The target is the phosphate-specific transport system accessory protein PhoU from Bacillota, or possibly one domain of it.

Target sequence: MVIQTKFLKQLQQLELKMTEMGQSCLKGLSLCKHSLYDGDKVLTQEVDELHEEVSTLSRDCDQNCMRILLLQAPVAKDLRRITVATNTVRDLTRIMDQEKEVASLIREMDHSANSEIHDSIAELFMVAKGMISNALNAYMSRDEQVAQDVIKMDDKADAAYLATKNFYTDKLAAKVDDPGNLVNLLLVGKYLERICDHAGNIARWVLYQKSGILESED

Starting binder sequence: EDRAVVELLMRFLEKMASASPEEAEEIFRRIRSGELTIPEIVEAMQEYFRKVPDNSPELRKLEQ

Here is the predicted structure of the unmutated complex.
């Protein structure tokens, strides 16, 4: 019983850090959106700060997982819980990595970029926000239905990114004056699509925790 | 055998391998060949980790 209590306490501490990481990802995404649409590039500095905080939390989570694996000798089901947790931490870190890349692209764009933002970019921001939020909820509540709903949202992300890619490809083919903002907006779309992919992975880890079967077809 | 658990264990072993890479590579080879069960992998990692010097920063962090 003492080993089980210590294991559960360490998992609870890990989940608190994961909640903080997820909230930082949602805040970072909002800062990227407002920086892009409102032209307030100062907000991108706060994204860089959130990235550092998430990086620190990720290292702390990895050390806690190694402590559990090497000092408490967890078995079967508990090994799966650790696996899900550490891979969820990886996906949250990768989300924040992509948000930092988006912030960097926004810093490179000038005032005229605002008139060139296609509606599919707003769709990608909305889907990414919903997927991150619902993936975190699915993980914390162990809710398989919410996890399935998150995975279905990836189809919306894929469709919105395809629209982004087609629009900016056509614009670049027809316009030659200032391609830099168009290229950066296309890349913003790609990074938002990657954010959605990572949020979908978190949902797949939730399903894996119950079944022991990881579906890798995406 | 649970592939996701094996991948996690391999990832953590890679992070720890800098101290004795030859011994870690032998464990990796056995894992990749499929000759170790998950309990055997955990035991091999614990034995490898016990060979880390008492002053190792990684060990001290894990014991907190």
């Amino acid at each position: 019983m003492v080993i089980q209590t210590k294991f559960l306490k360490q998992l609870q501490q890990l989940e608190l850090k994961m909640t903080e990481m997820g909230q930082s990802c949602l805040k970072g995404l909002s800062l990227c959106k407002h920086s892009l649409y409102d032209g307030d590039k100062v907000l991108t500095q706060e994204v860089d700060e959130l990235h550092e905080e998430v990086s620190t939390l990720s290292r702390d989570c990895d050390q806690n997982c190694m402590r559990i694996l090497l000092l408490q000798a967890p078995v079967a089901k508990d090994l799966r819980r650790i696996t899900v947790a550490t891979n969820t931490v990886r996906d949250l870190t990768r989300i924040m990595d992509q948000e930092k890349e988006v912030a960097s692209l926004i810093r490179e764009m000038d005032h005229s970029a605002n008139s060139e933002i296609h509606d599919s970019i707003a769709e990608l921001f909305m889907v990414a926000k919903g997927m991150i939020s619902n993936a975190l909820n699915a993980y914390m509540s162990r809710d398989e239905q919410v996890a399935q709903d998150v995975i279905k949202m990836d189809d919306k992300a894929d469709a919105a990114y395809l629209a982004t890619k087609n629009f900016y490809t056509d614009k670049l083919a027809a316009k030659v004056d200032d391609p830099g903002n168009l290229v950066n907006l296309l890349l913003v779309g790609k990074y938002l699509e990657r954010i959605c992919d990572h949020a979908g992975n978190i949902a797949r880890w939730v399903l894996y925790q119950k079944s022991g079967i990881l579906e890798s077809e995406d | 055998e649970d592939r996701a658990v094996v991948e996690l264990l391999m990832r953590f072993l890679e992070k720890m391998a800098s101290a004795s890479p030859e011994e870690a590579e032998e464990i990796f080879r056995r894992i990749r060949s499929g000759e170790l069960t998950i309990p055997e992998i955990v035991e091999a990692m614990q034995e490898y980790f016990r060979k880390v010097p008492d002053n190792s920063p990684e060990l001290r962090k894990l014991e907190q």

All structures and outcomes described here are model-based predictions, and none has been tested in an experiment.

The first candidate combined L9Q/R11H/F49L in the binder's first and third helices. The starting design could not be placed reliably on the target, so Leu9, Arg11 and Phe49 had no known partners. Predicted binding was reduced. The candidate's position was just as uncertain, leaving no contacts to explain the result, and the starting design remained the running best.

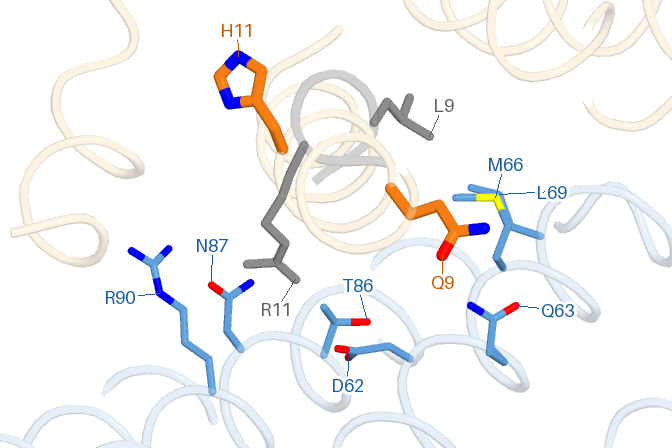
R11H and L9Q are shown near target Asp62, Met66, Leu69, Asn87 and Arg90, with old side chains in gray, new ones in orange and target residues in blue. Only one of the repeated predictions is pictured each time, with dashes for its possible hydrogen bonds; the discussion ignores those that don't recur across predictions.

M45W/Q64W placed tryptophans in the binder's third helix and at its C-terminus, where neither Met45 nor Gln64 had an assignable contact. This candidate was predicted to bind more weakly. Two large aromatic side chains did not suffice to define a binding mode, and both were dropped.

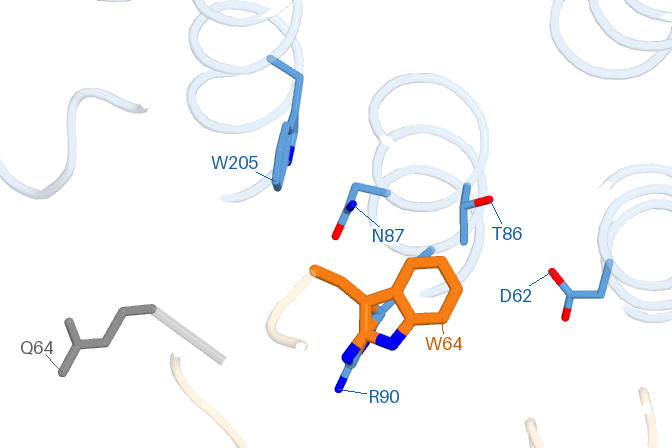
Q64W is shown near target Asp62, Thr86, Asn87, Arg90 and Trp205, with the old binder laid onto the new pose.

A4P/L8V/M45D changed binder Ala4, Leu8 and Met45, three helical residues whose partners were unknown. The combination was computed to be unfavorable and was discarded. The binder still had no dependable orientation. Proline, valine and aspartate all suit a helix less well than the residues they replaced, so a less stable fold may have contributed.

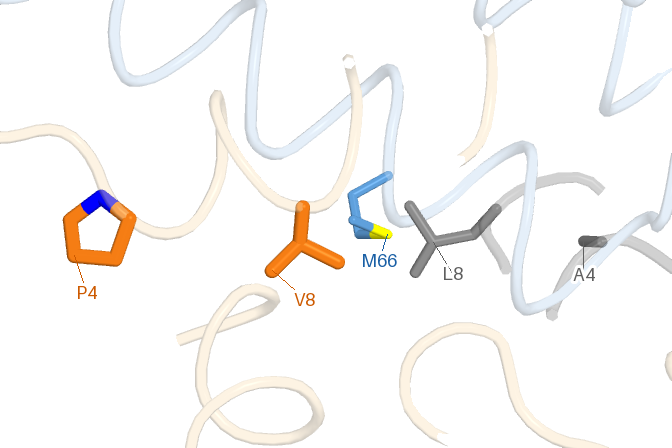
L8V and A4P are shown with target Met66, the old binder having been laid onto the new pose.

The next candidate, D2T/R11W/Q64A, removed the charges of binder Asp2 and Arg11 and shortened Gln64, none of which had established contacts. These mutations together were expected to hurt binding. With the complex still poorly defined, no structural cause could be identified, and the starting design was retained.

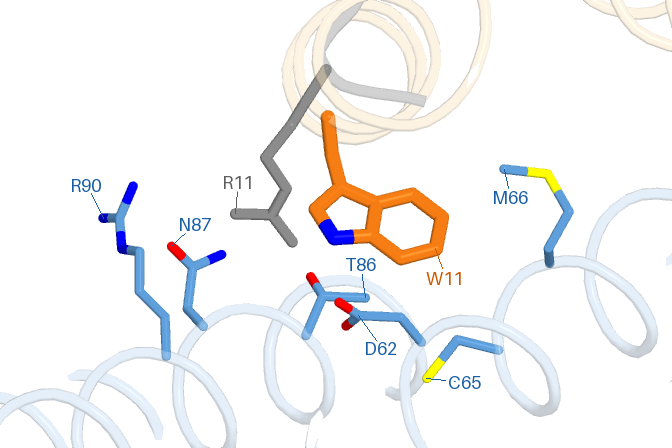
R11W is shown among target Asp62, Cys65, Met66, Thr86, Asn87 and Arg90.

L8F exchanged a leucine in the binder's first helix, as yet without known partners, for phenylalanine. The candidate was predicted to bind more tightly and became the running best. The binder now took up a well-defined position, with Phe8 against target Leu69, Ile82, Thr83 and Thr86. These residues offer aliphatic side chains and threonine methyl groups, and a broad, rigid ring probably filled the space among them more completely than leucine could.

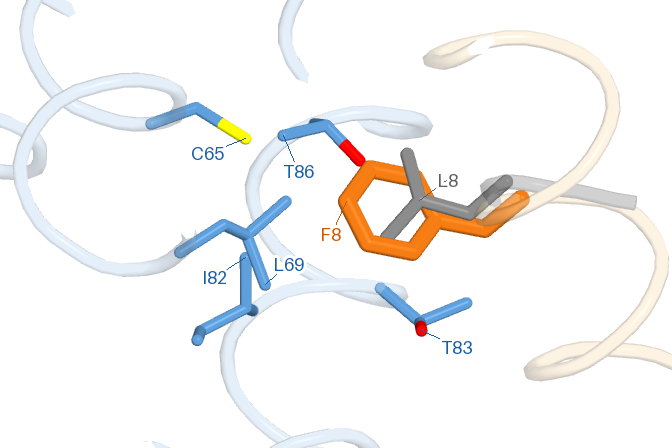
L8F is shown with target Cys65, Leu69, Ile82, Thr83 and Thr86.

A4P/F8L altered binder Ala4, which lay against target Trp205 and Tyr208, and Phe8, which touched target Leu69, Ile82, Thr83 and Thr86. Predicted binding was reduced, and the pair was set aside. The binder's placement became uncertain again. This agreed with an anchoring role for Phe8, although the proline might also have disturbed the first helix.

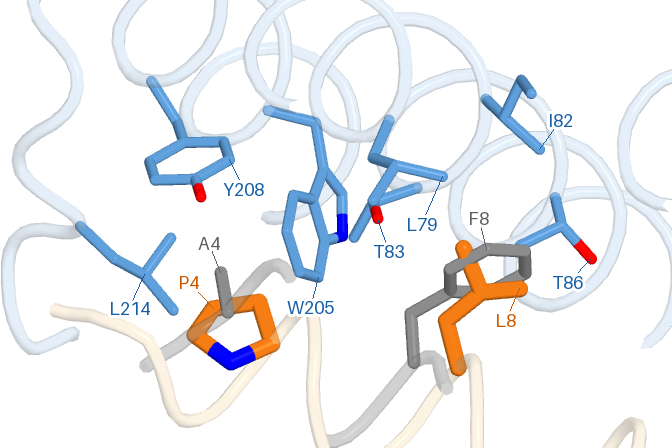
F8L and A4P are shown with target Leu79, Ile82, Thr83, Thr86, Trp205, Tyr208 and Leu214.

M45A trimmed a methionine in the binder's third helix that only grazed target Leu70. The mutation was computed to be unfavorable and was not kept. No reliable arrangement of the complex remained, which so marginal a contact could hardly explain. Met45 may instead have supported the packing of the binder's own helices, a job for which alanine would be too small.

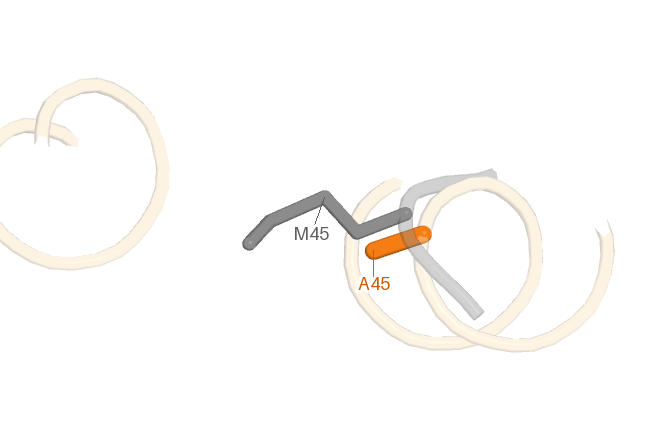
M45A is shown with no target residue close enough to be drawn.

V42T introduced a hydroxyl group at binder Val42, a third-helix residue in light contact with target Leu79. This candidate was predicted to bind more weakly, so valine stayed. The model could no longer settle on a position for the binder. Because threonine and valine have nearly the same shape, the likely cause was polarity: a hydroxyl group is costly to bury in hydrophobic surroundings without a hydrogen-bonding partner.

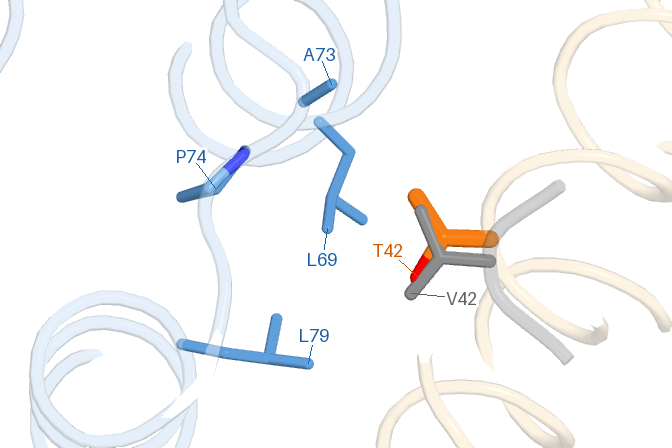
V42T is shown near target Leu69, Ala73, Pro74 and Leu79.

A4F/M45L/K61A changed three helices at once. Binder Ala4 rested on target Trp205 and Tyr208, Met45 brushed target Leu70, and Lys61 lightly touched target Gln63 and Arg67. Predicted binding was essentially unchanged, and the L8F design remained the running best. Phe4 kept both aromatic partners and also reached target Leu214, while Leu45 grazed target Leu69 and Ala61 grazed target Gln63. Elsewhere, binder Arg11 lost a hydrogen bond to target Asn87, and binder Leu62 lost its packing against target Arg67. The gains and losses may have canceled.

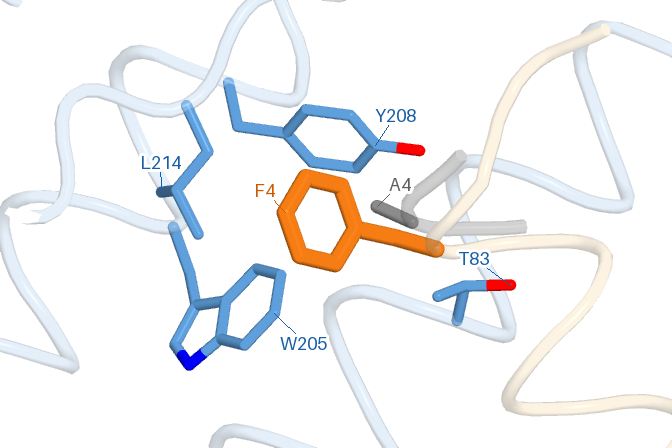
A4F is shown with target Thr83, Trp205, Tyr208 and Leu214.

In F12Q/M45L/E63L, binder Phe12 had packed against target Met66, Leu69 and Leu70, while binder Met45 and Glu63 had made glancing contacts with target Leu70 and Leu71, respectively. Predicted binding was improved, and all three mutations entered the running best. Gln12 still lay against target Met66 and Leu69, and binder Met16 now packed on target Leu70, although binder Leu62 lost its packing on target Arg67. Leu45 lightly touched target Leu69 and Leu70, and Leu63 stayed at the edge of target Leu71. The slimmer glutamine may have let Met16 approach, and leucine may have suited a hydrophobic neighbor better than glutamate did, but the contributions could not be separated.

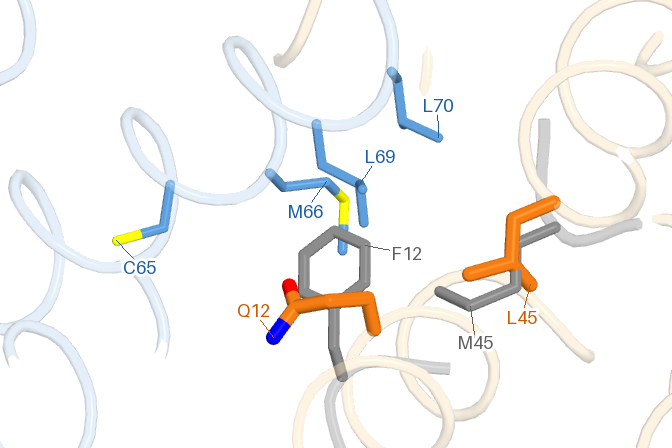
F12Q and M45L are shown with target Cys65, Met66, Leu69 and Leu70.

V5P replaced a valine in the binder's first helix that packed against target Leu79. The candidate was predicted to bind far more weakly and was discarded. Its orientation on the target could no longer be determined with confidence. Proline lacks a backbone amide hydrogen and restricts backbone geometry, so it probably distorted the helix carrying Phe8 as well as removing the valine's hydrophobic contact.

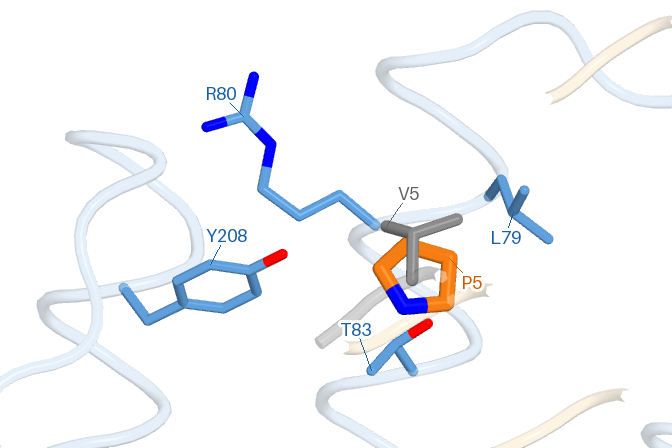
V5P is shown near target Leu79, Arg80, Thr83 and Tyr208.

A4F was then tested alone, enlarging the binder alanine that lay against target Trp205 and Tyr208. The mutation was expected to help binding, and it joined the running best. Phe4 packed on both aromatic residues and on target Leu214, while binder Phe8 gained a contact with target Cys65. The ring probably covered this aromatic patch better than a methyl group could. Its benefit had not been apparent in A4F/M45L/K61A, perhaps because of the accompanying mutations or the different parent design.

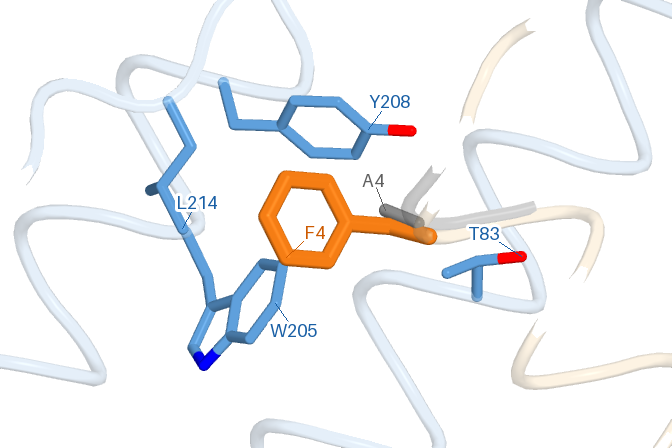
A4F is shown beside target Thr83, Trp205, Tyr208 and Leu214.

S18P/S20N changed two binder serines, one at the end of the first helix and one in the following loop, neither in persistent contact with the target. The pair was computed to be favorable and was carried forward. Pro18 and Asn20 made no lasting target contacts either, so the interface did not explain the gain. They may have helped shape the turn between helices, where proline is more easily accommodated than within a helix.

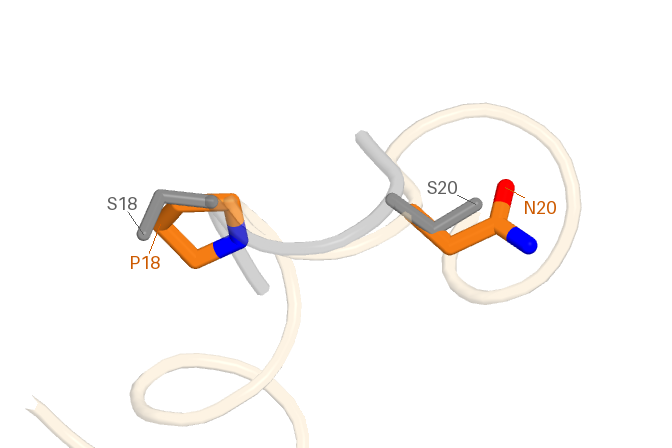
S18P and S20N are shown with no target residue near enough to be drawn.

L13G/E43R/K61A altered binder Leu13 and Glu43, which had no consistent target partners, and Lys61, which just reached target Gln63. Predicted binding was greatly reduced, and the running best stood. Gly13 and Arg43 likewise formed no stable contacts, Ala61 grazed target Gln63 and Arg67, and binder Val42 lost its packing against target Leu79. Glycine is a poor helix former and may have loosened the binder's core, though the charge reversal at position 43 could also have mattered.

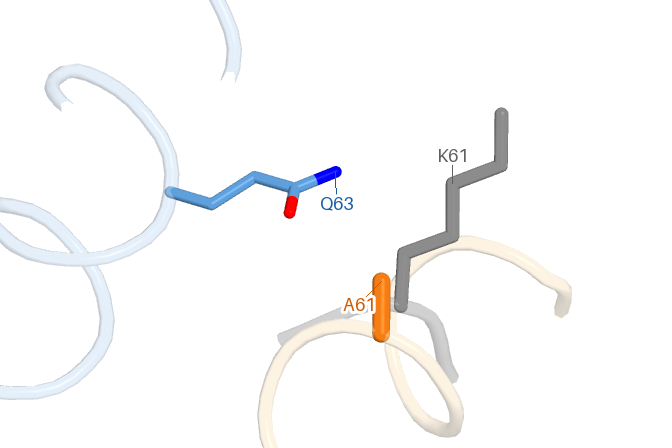
K61A, from L13G/E43R/K61A, is shown with target Gln63.

E23A/P53V/K61A paired the same truncation of binder Lys61, still in slight contact with target Gln63, with mutations of Glu23 and Pro53 in the binder's second and third helices. Neither of those two touched the target consistently. This candidate was predicted to bind more tightly and became the running best. Ala23 and Val53 also lacked steady partners, but the backbone of Ala61 formed a hydrogen bond with target Arg67. Binder Leu62 packed against that arginine again, and binder Arg11 hydrogen-bonded to target Asn87. Removing a positive charge near Arg67, or a proline from the third helix, may have let the C-terminal helix settle into place. K61A could not be credited alone, since it had now appeared in candidates with three different outcomes.

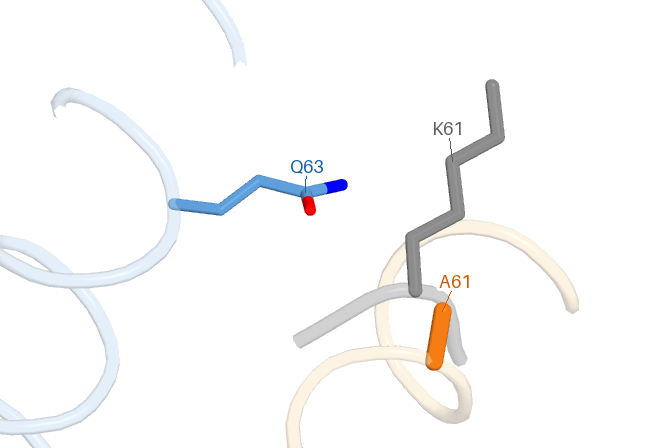
K61A, from E23A/P53V/K61A, is shown with target Gln63.

L62W enlarged a leucine in the binder's fourth helix that packed against target Gln63, Met66 and Arg67 and hydrogen-bonded to Arg67 through its backbone. The mutation was expected to hurt binding, and leucine was retained. Trp62 preserved the hydrogen bond and the contacts with Gln63 and Met66 but no longer packed on Arg67. The bulky indole probably fitted this surface less closely than leucine did.

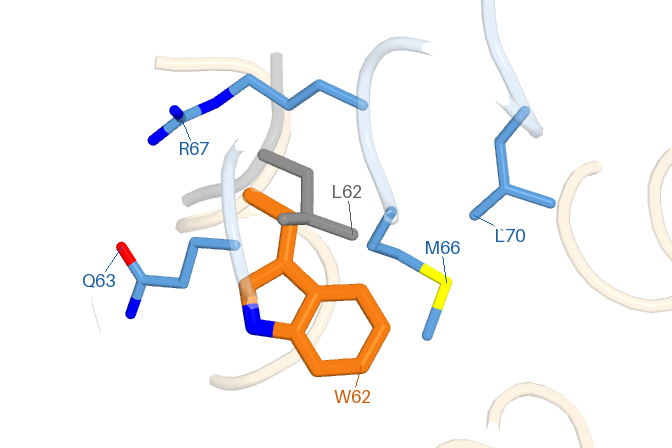
L62W is shown with target Gln63, Met66, Arg67 and Leu70.

The best design overall carried A4F/L8F/F12Q/S18P/S20N/E23A/M45L/P53V/K61A/E63L. It was predicted to bind far more tightly than the starting design, through an interface modelled with confidence.

Final binder sequence: EDRFVVEFLMRQLEKMAPANPEAAEEIFRRIRSGELTIPEIVEALQEYFRKVVDNSPELRALLQ

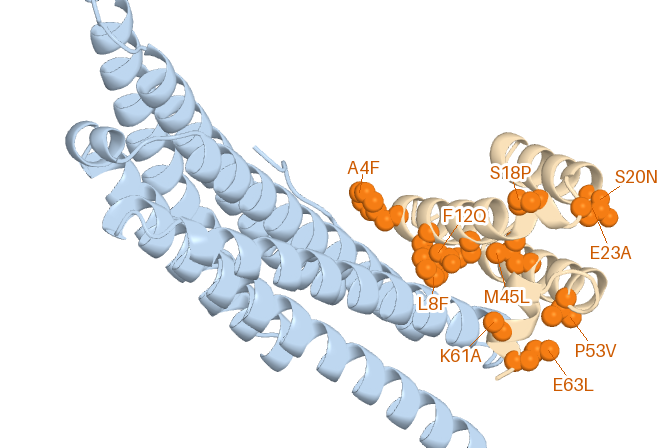
The final complex is shown with the target in pale blue, the binder in pale orange and the side chains that differ from the start as orange spheres.

For this target, the predictions favor an intact first helix presenting two aromatic side chains. Binder Phe8 sits among target Cys65, Leu69, Ile82, Thr83 and Thr86, and Phe4 covers target Trp205 and Tyr208, each supported by a single mutation. Nonpolar residues extend this surface: binder Val5, Leu9 and Val42 meet target Leu69 or Leu79, while binder Met16 and Phe49 meet target Leu70. Glutamine serves at binder position 12, against target Met66 and Leu69. At the C-terminus, the predictions favor leucine at binder position 62, with the backbones of residues 61 and 62 bonding to target Arg67 and binder Leu63 resting on target Leu71.

Polar contacts border this modelled core, although none was tested in isolation. Binder Asp2 forms a salt bridge with target Arg80 and a hydrogen bond with target Tyr208, and binder Lys15 pairs with target Asp62. Binder Gln46 bonds to the backbone of target Leu69, and binder Arg11 bonds to target Asn87 despite lying near the like charge of target Arg90.

The predictions disfavor proline at binder position 5, polar threonine at 42, a side chain as small as alanine at 45 and one as large as tryptophan at 62. Less directly, they argue against proline at 4 and glycine at 13, which were tried only alongside other mutations. They also favor attention to residues away from the interface, probably because these hold the contacting helices in position.